Target, a phage tail assembly chaperone from Paracoccaceae: MLKIIKNPTFKTSVRVFVPVDNGQTEQTFTVEFRALTRSEAASFDAVSAEGADEFLRRIVVGWEGAVDSDGDAFEYSAANLDTLIDIPFVRQALTTAYFSATSGVKAAKRGN

Starting binder, a nanobody (VHH): QVQLQESGGGLVQPGGSLRLSCAASGLTQLILKMGWFRQAPGKEREFVAMIRWNGGRTDYADSVKGRFTISRDNGKNTVYLQMDSLKPEDTAVYYCAAKTLIFPGSSPSPFGDSWGQGTQVTVSS

Computed backbone of the complex, before any changes:
């Protein structure tokens, strides 16, 4: 019997393109996301900054590999998540990674 | 990249005051903490004061507690070090530093703080 998990979590590598002189440099960290159903995702106001923030707060449930310049962990917390989503190229990286990962899952595994 | 520019150093008599400023530019959104270190002639560089960007918590070296105050401008990426009751022992080059957020992944990361060029503080009669 197939068990359907409404909001499965998954980990994926998130590519962060950090601006530098004359270009970008790629950095990465691992983020754990919660997958939302289509109706849950639609409940967020995608065009407002507040709605986009609330969406990111709902889907990001953990991370590893964010550090400070001494190498000490920048640990997952609600406050630290707000710091990340306030940085435009980190916000973009999280959004891109989530939709890239959720659009790549075959529909047969999701109980079509 | 974060670039840091110090100002406010100079010559002052014992018991006097100076106010150092450090302006940050570039990728200032990556800043987690900013602060000050100093290096006296013949000594290793030492911590002076640090302020966290989130919440504004401050930390001080024991040698400056009660005499020095670190603060930041909420609308600017600038930190200040108010130095009161200066002593000859405070004579040093003062360096601004910023600790930044990094996402190293599996690649070698260029760990390390961003530093300013330094500003000379001399406490002498």
């Amino acid at each position: 019997m197939l068990k359907i998990i409404k909001n499965p979590t998954f980990k994926t590598s998130v590519r962060v393109f950090v601006p530098v002189d004359n270009g970008q440099t790629e950095q990465t960290f691992t983020v754990e996301f919660r997958a939302l159903t289509r109706s849950e995702a639609a409940s967020f106001d995608a065009v407002s900054a507040e709605g986009a923030d609330e969406f990111l707060r709902r889907i990001v449930v953990g991370w590893e590999g964010a550090v400070d310049s001494d190498g000490d962990a920048f640990e997952y917390s609600a406050a630290n998540l707000d710091t990340l989503i306030d940085i435009p190229f980190v916000r973009q990286a999280l959004t891109t990674a989530y939709f890239s990962a959720t659009s790549g899952v075959k529909a047969a595994k999701r109980g079509n | 990249q974060v670039q840091l520019q110090e100002s406010g150093g100079g010559l002052v008599q014992p018991g006097g005051s100076l106010r150092l400023s450090c302006a940050a530019s570039g990728l200032t959104q990556l800043i987690l903490k900013m602060g000050w270190f100093r290096q006296a002639p013949g000594k290793e560089r030492e911590f002076v004061a640090m302020i966290r960007w989130n919440g504004g918590r401050t930390d001080y070296a024991d040698s400056v507690k009660g005499r020095f105050t670190i603060s930041r401008d909420n609308g600017k990426n600038t930190v200040y070090l108010q130095m009161d009751s200066l002593k000859p022992e405070d004579t040093a080059v003062y360096y601004c530093a910023a600790k930044t957020l990094i996402f190293p992944g599996s690649s070698p990361s260029p760990f390390g703080d961003s530093w300013g060029q330094g500003t000379q503080v001399t406490v002498s009669s």

The site on the target combines strand residues (including Val16, Val18 and Gln27 to Phe29), an acidic loop (Gly65 to Gly71, with Phe74 nearby) and a mostly helical stretch from Asp82 to Val90. Numbering is sequential along each chain rather than by an antibody scheme. All structures and binding changes here are computed, not measured.

Each candidate is built on the incumbent, the best design so far, and its substitutions carry forward only if it is predicted to bind better.

## Candidate 1

What do L32I and F111W do together?

Prediction: Predicted affinity decreases. In the incumbent, binder Leu32 in CDR1 rests against target Asp68 and Phe74, and binder Phe111 in CDR3 against target Val67 and Gly71. Altered branching or a larger ring may fit this loop poorly, but the candidate cannot be placed reliably enough to tell.

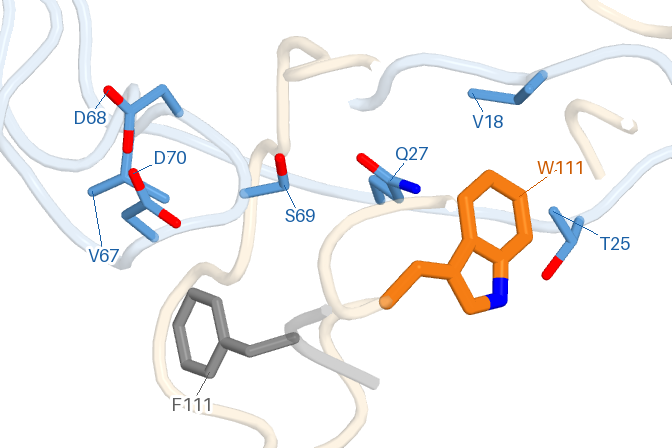
F111W near target Val67, Ser69 and Asp70, with the old side chain gray, the new one orange and target residues blue. These views use one predicted model apiece and draw its polar contacts as dashes; the description keeps to bonds found in a majority of the models.

## Candidate 2

How does L30N in CDR1 affect binding?

Prediction: Predicted affinity is essentially unchanged, so the incumbent stays. Leucine lies against target Phe89, whereas the polar asparagine only grazes Ile87 and Phe89. Binder Lys99 also gains contact with target Asp68. Either the leucine contributes little or the new contact offsets its removal.

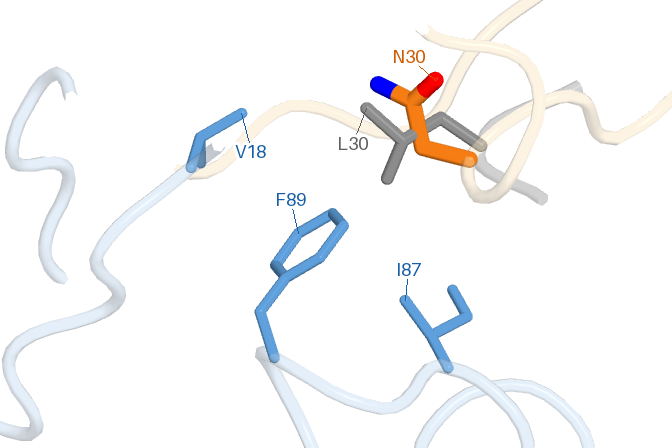
L30N beside target Val18, Ile87 and Phe89.

## Candidate 3

What follows from F103N in CDR3?

Prediction: The candidate is predicted to bind far worse. Binder Phe103 nestles among target Val16, Gln27, Thr28, Phe29, Ala66, Leu84 and Val90, with backbone hydrogen bonds to Gln27 and Thr28. Asparagine yields no dependable bound structure, probably because a small amide cannot fill this largely hydrophobic pocket.

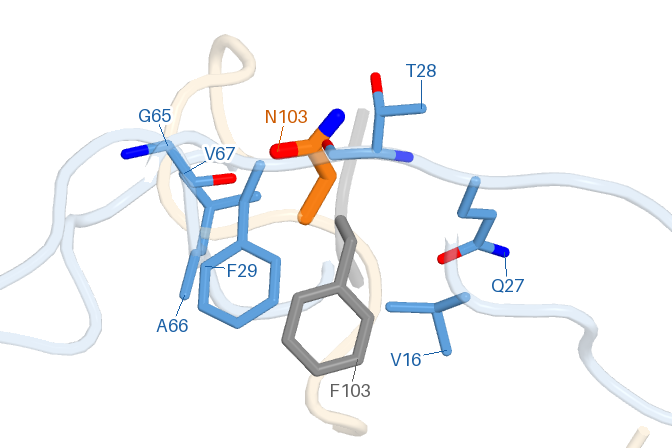
F103N overlaid on the incumbent's pose, with target Val16, Phe29 and Ala66.

## Candidate 4

How does K99L fare with F103H?

Prediction: The pair brings a large predicted loss. Leucine cannot keep the salt bridge from binder Lys99 in CDR3 to target Asp70, and histidine offers the pocket a smaller, more polar ring. Either could be responsible, and the new contacts are uncertain.

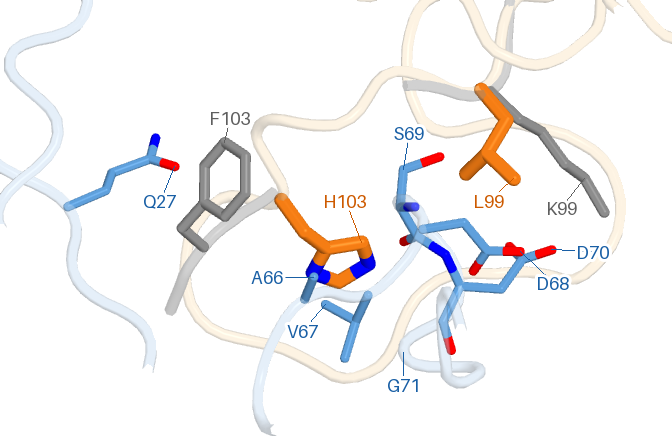
K99L and F103H overlaid on the incumbent's pose, with target Gln27, Ala66 and Asp70.

## Candidate 5

Which way does D113Y in CDR3 move affinity?

Prediction: Predicted affinity is much lower. Binder Asp113 hydrogen-bonds to target Ser69 while lying near the like-charged Asp70. Tyrosine would remove that repulsion, yet no convincing complex emerges. The hydrogen bond may outweigh the charge penalty, or the ring may be too bulky.

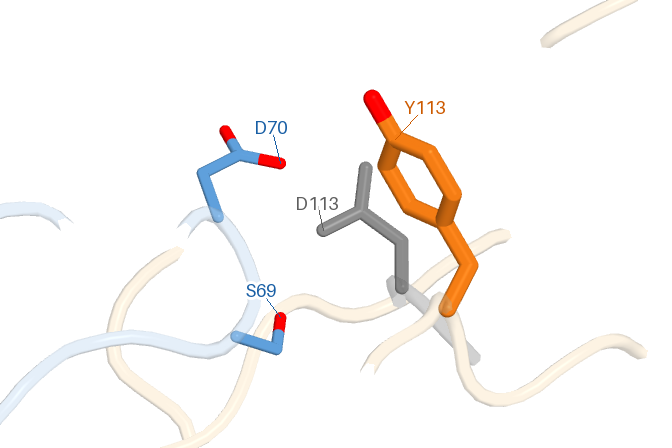
D113Y beside target Ser69 and Asp70.

## Candidate 6

What happens when K99N accompanies F103Y?

Prediction: This combination is expected to reduce affinity sharply. Neutral asparagine gives up the salt bridge to target Asp70, and tyrosine adds a hydroxyl to a ring that sat among mostly nonpolar side chains. Burying an unpaired hydroxyl is generally costly, but with both changed and no trustworthy pose, the cause stays open.

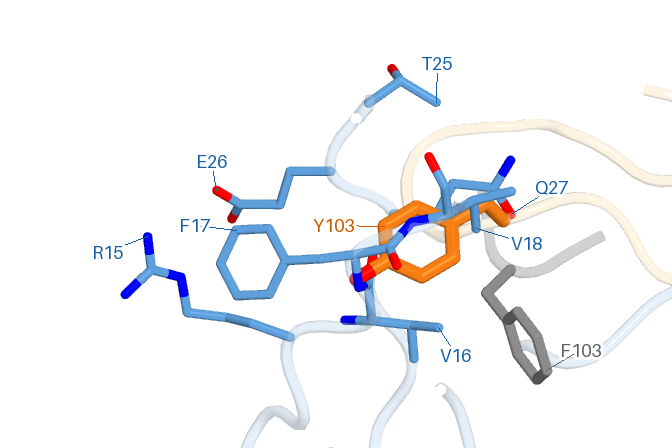
F103Y overlaid on the incumbent's pose, with target Val16, Val18 and Gln27.

## Candidate 7

What is the effect of T100G in CDR3?

Prediction: Predicted affinity decreases steeply. Binder Thr100 is tied to target Ser69 by backbone hydrogen bonds, which glycine could in principle keep, so contacts alone do not explain the result. The candidate has no well-defined placement, perhaps because glycine makes the loop too flexible.

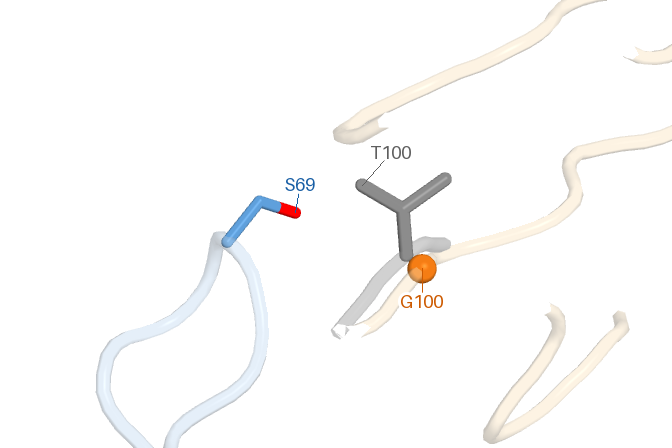
T100G beside target Ser69.

## Candidate 8

How do T100E and F103I compare with the incumbent?

Prediction: The candidate is predicted to bind much worse, and its position on the target is unresolved. Glutamate brings negative charge to a residue that bonded with target Ser69, between Asp68 and Asp70. Isoleucine is hydrophobic but lacks the flat ring that occupied the pocket. Repulsion and poor fit are both plausible.

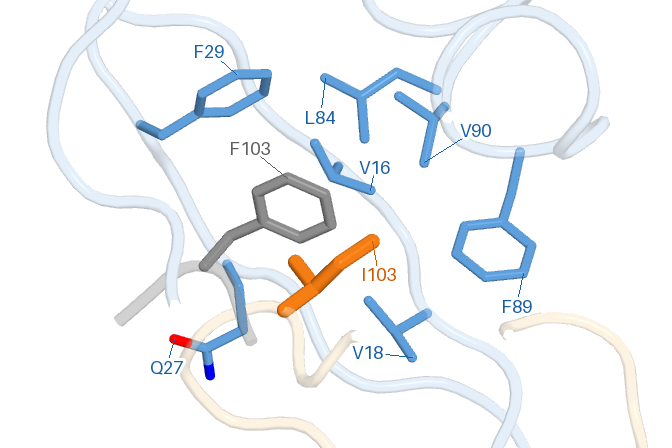
F103I with target Val16, Phe29, Leu84 and Val90.

## Candidate 9

What does N54R in CDR2 do?

Prediction: It is expected to enhance affinity, and this candidate becomes the incumbent. Asparagine hydrogen-bonds to target Thr83, while arginine lies along Thr83 and Asp86 and forms a salt bridge with Asp86. A long, positive side chain appears to suit this acidic helix. Binder Lys99 also picks up contact with target Asp68, though that brought no net predicted gain with L30N.

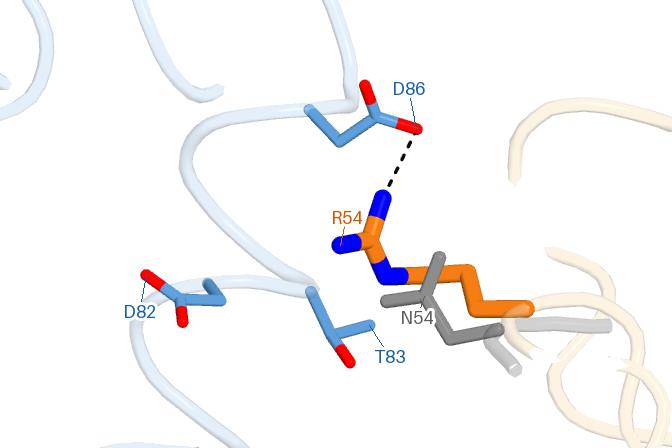
N54R with target Asp82, Thr83 and Asp86, the old binder overlaid on the new pose.

## Candidate 10

Where do I102L and F103W leave affinity?

Prediction: Predicted affinity is far lower. Binder Ile102 in CDR3 contacts target Val67 and Ser69 and pairs its backbone with that of Val67. Leucine moves the branch point, while tryptophan next door may overfill the pocket. No reliable complex is available to separate these possibilities.

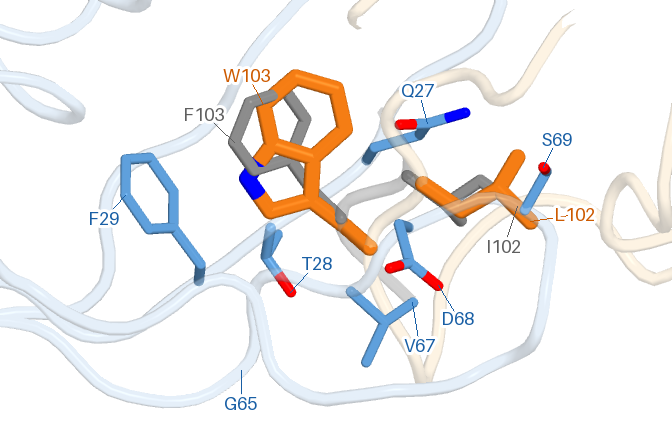
I102L and F103W with target Phe29, Val67 and Ser69.

## Candidate 11

What comes of combining F103Y and F111K?

Prediction: A large predicted loss results, with no clear binding arrangement. Binder Phe111 covers target Val67, Ser69 and Gly71 in the incumbent. Lysine might complement the loop's charge, but it sacrifices that aromatic surface. F103Y again comes with a partner, so its own share is unknown.

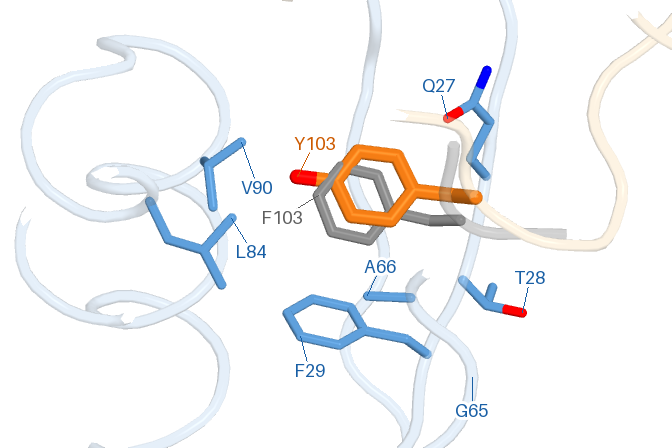
F103Y with target Phe29, Ala66, Leu84 and Val90.

## Candidate 12

How does I102V fare?

Prediction: The candidate is predicted to bind about as well, and Ile102 is retained. Valine keeps the backbone hydrogen bond to target Val67 and the contacts with Val67 and Ser69. Both side chains branch at the beta carbon, and isoleucine's extra carbon seems dispensable.

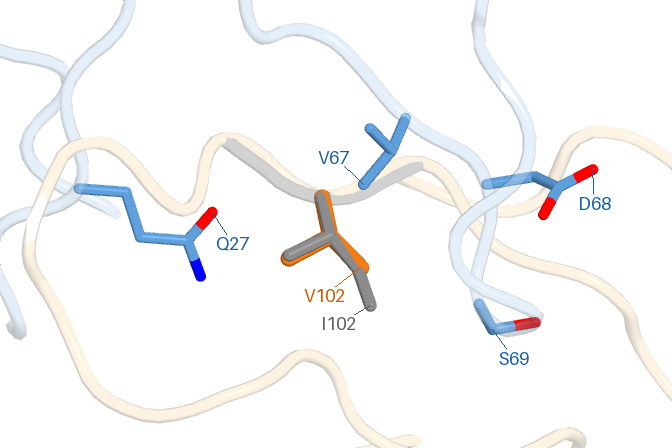
I102V beside target Val67 and Ser69.

## Candidate 13

What do G105A and F111W in CDR3 change?

Prediction: Predicted affinity decreases greatly. Binder Gly105 makes a backbone hydrogen bond with target Thr28, whereas alanine holds no lasting contact. Binder Phe103 also loses its packing and backbone bond to Thr28, and binder Leu101 leaves target Leu84. Tryptophan keeps target Gly71 but trades Val67 and Ser69 for Asp70. CDR3 seems to be partly unseated by one or both substitutions, despite a new salt bridge from binder Lys99 to target Asp68.

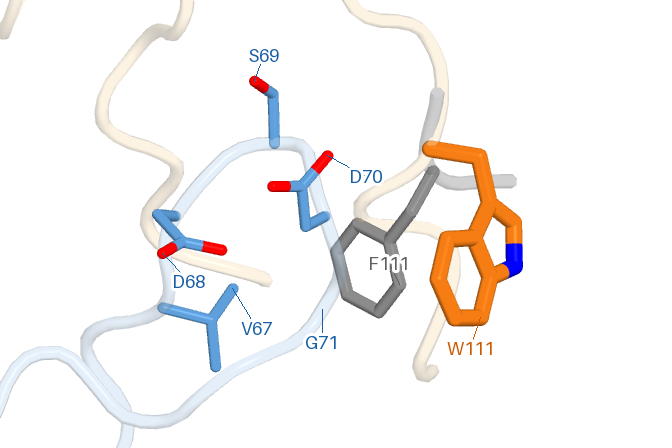
F111W along the target loop from Val67 to Gly71.

## Candidate 14

How does binding respond to L32M with L101S?

Prediction: The pair is expected to reduce affinity substantially. Both binder leucines lean on target Phe74, with Leu32 also reaching Asp68 and Leu101 reaching Leu84. A flexible methionine and a small, polar serine may undo this hydrophobic cluster, although the candidate's own contacts cannot be established.

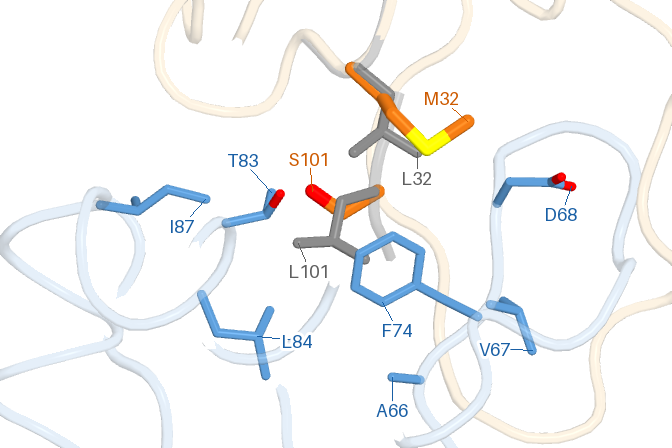
L32M and L101S overlaid on the incumbent's pose, with target Asp68, Phe74 and Leu84.

## Candidate 15

What results from L27V with S109P?

Prediction: Predicted affinity increases, and both substitutions join N54R in the incumbent. In CDR1, valine keeps leucine's contact with target Val18 and adds Phe89. In CDR3, serine had no consistent partner, while proline rests on target Gln27 and may also stiffen the loop. Neither substitution is tested alone, so the credit cannot be divided.

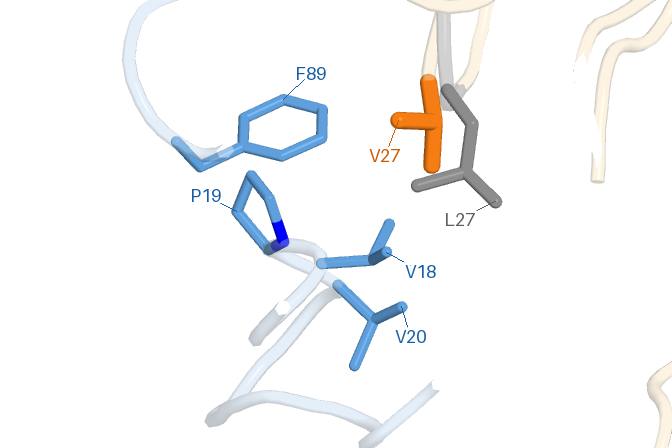
L27V beside target Val18 and Phe89.

## Candidate 16

What happens with G105P and G112A in CDR3?

Prediction: This candidate is predicted to bind far worse. The glycines make backbone hydrogen bonds to target Thr28 and Ser69, respectively. Proline, which has no amide hydrogen, finds no stable contact, and alanine only brushes Ser69. Binder Phe103 also loses its packing against target Thr28, as does binder Pro109 against target Gln27. Close backbone pairing may require glycine at one or both positions.

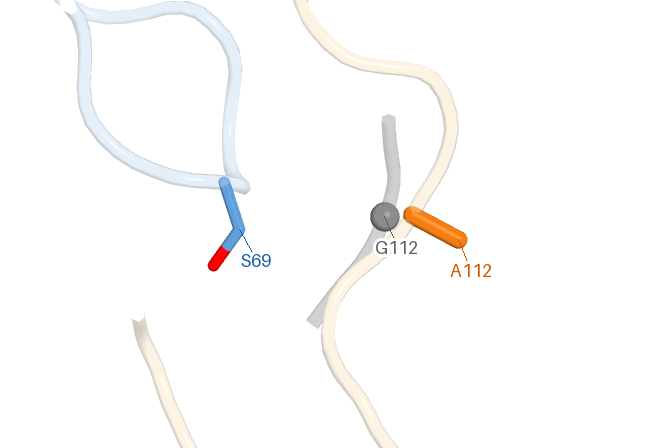
G112A beside target Ser69.

## Candidate 17

What is expected of L101Y in CDR3?

Prediction: The predicted loss is large. Binder Leu101 sits against target Phe74. Tyrosine could in principle stack on that ring, but no credible bound arrangement is found. The space may favor a compact, nonpolar side chain, which would also fit the result for the pair containing L101S.

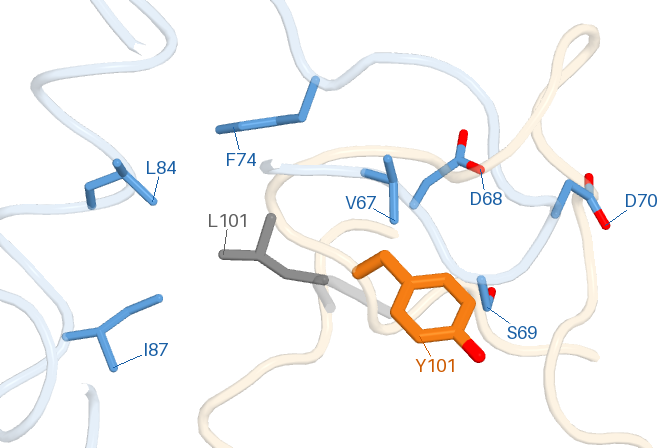
L101Y overlaid on the incumbent's pose, with target Phe74, Leu84 and Ile87.

## The resulting design

The best design is candidate 15, carrying L27V, N54R and S109P. It is predicted to bind far better than the starting nanobody, with moderate confidence in the modelled interface.

Final sequence: QVQLQESGGGLVQPGGSLRLSCAASGVTQLILKMGWFRQAPGKEREFVAMIRWRGGRTDYADSVKGRFTISRDNGKNTVYLQMDSLKPEDTAVYYCAAKTLIFPGSSPPPFGDSWGQGTQVTVSS

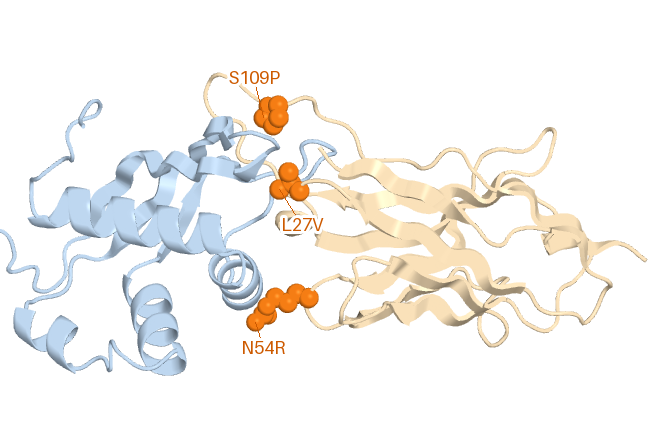
The whole final complex, with the target pale blue, the binder pale orange and the side chains of L27V, N54R and S109P as orange spheres.

## What this target wants

The predictions favor an interface carried by CDR3, with binder Phe103 in the hydrophobic pocket between the target's strands and helices. Every candidate that replaces it is predicted to bind far worse, although only asparagine is tested alone. Nearby, they favor leucine at binder positions 32 and 101 against target Phe74, isoleucine or valine at 102, and phenylalanine at 111. The evidence for 32 and 111 comes only from paired substitutions.

Hydrogen bonds to target Thr28 and Ser69 appear to hold CDR3 in register, which argues for keeping binder Thr100 and Asp113 and, less directly, Gly105 and Gly112. Positive side chains seem to suit the acidic surfaces: binder Lys99 by target Asp70, and binder Arg54 by the helix. In the final model Arg54 contacts target Asp82 and Thr83 without the Asp86 salt bridge, so its benefit may not depend on that pairing.

The room for change lies around this core, where binder Val27 and Pro109 together give a predicted gain and position 30 tolerates asparagine. The predictions advise against a small, polar residue at 103, glycine at 100, tyrosine at 101 or 113, and adding side chains to the glycines that pair with the target's backbone.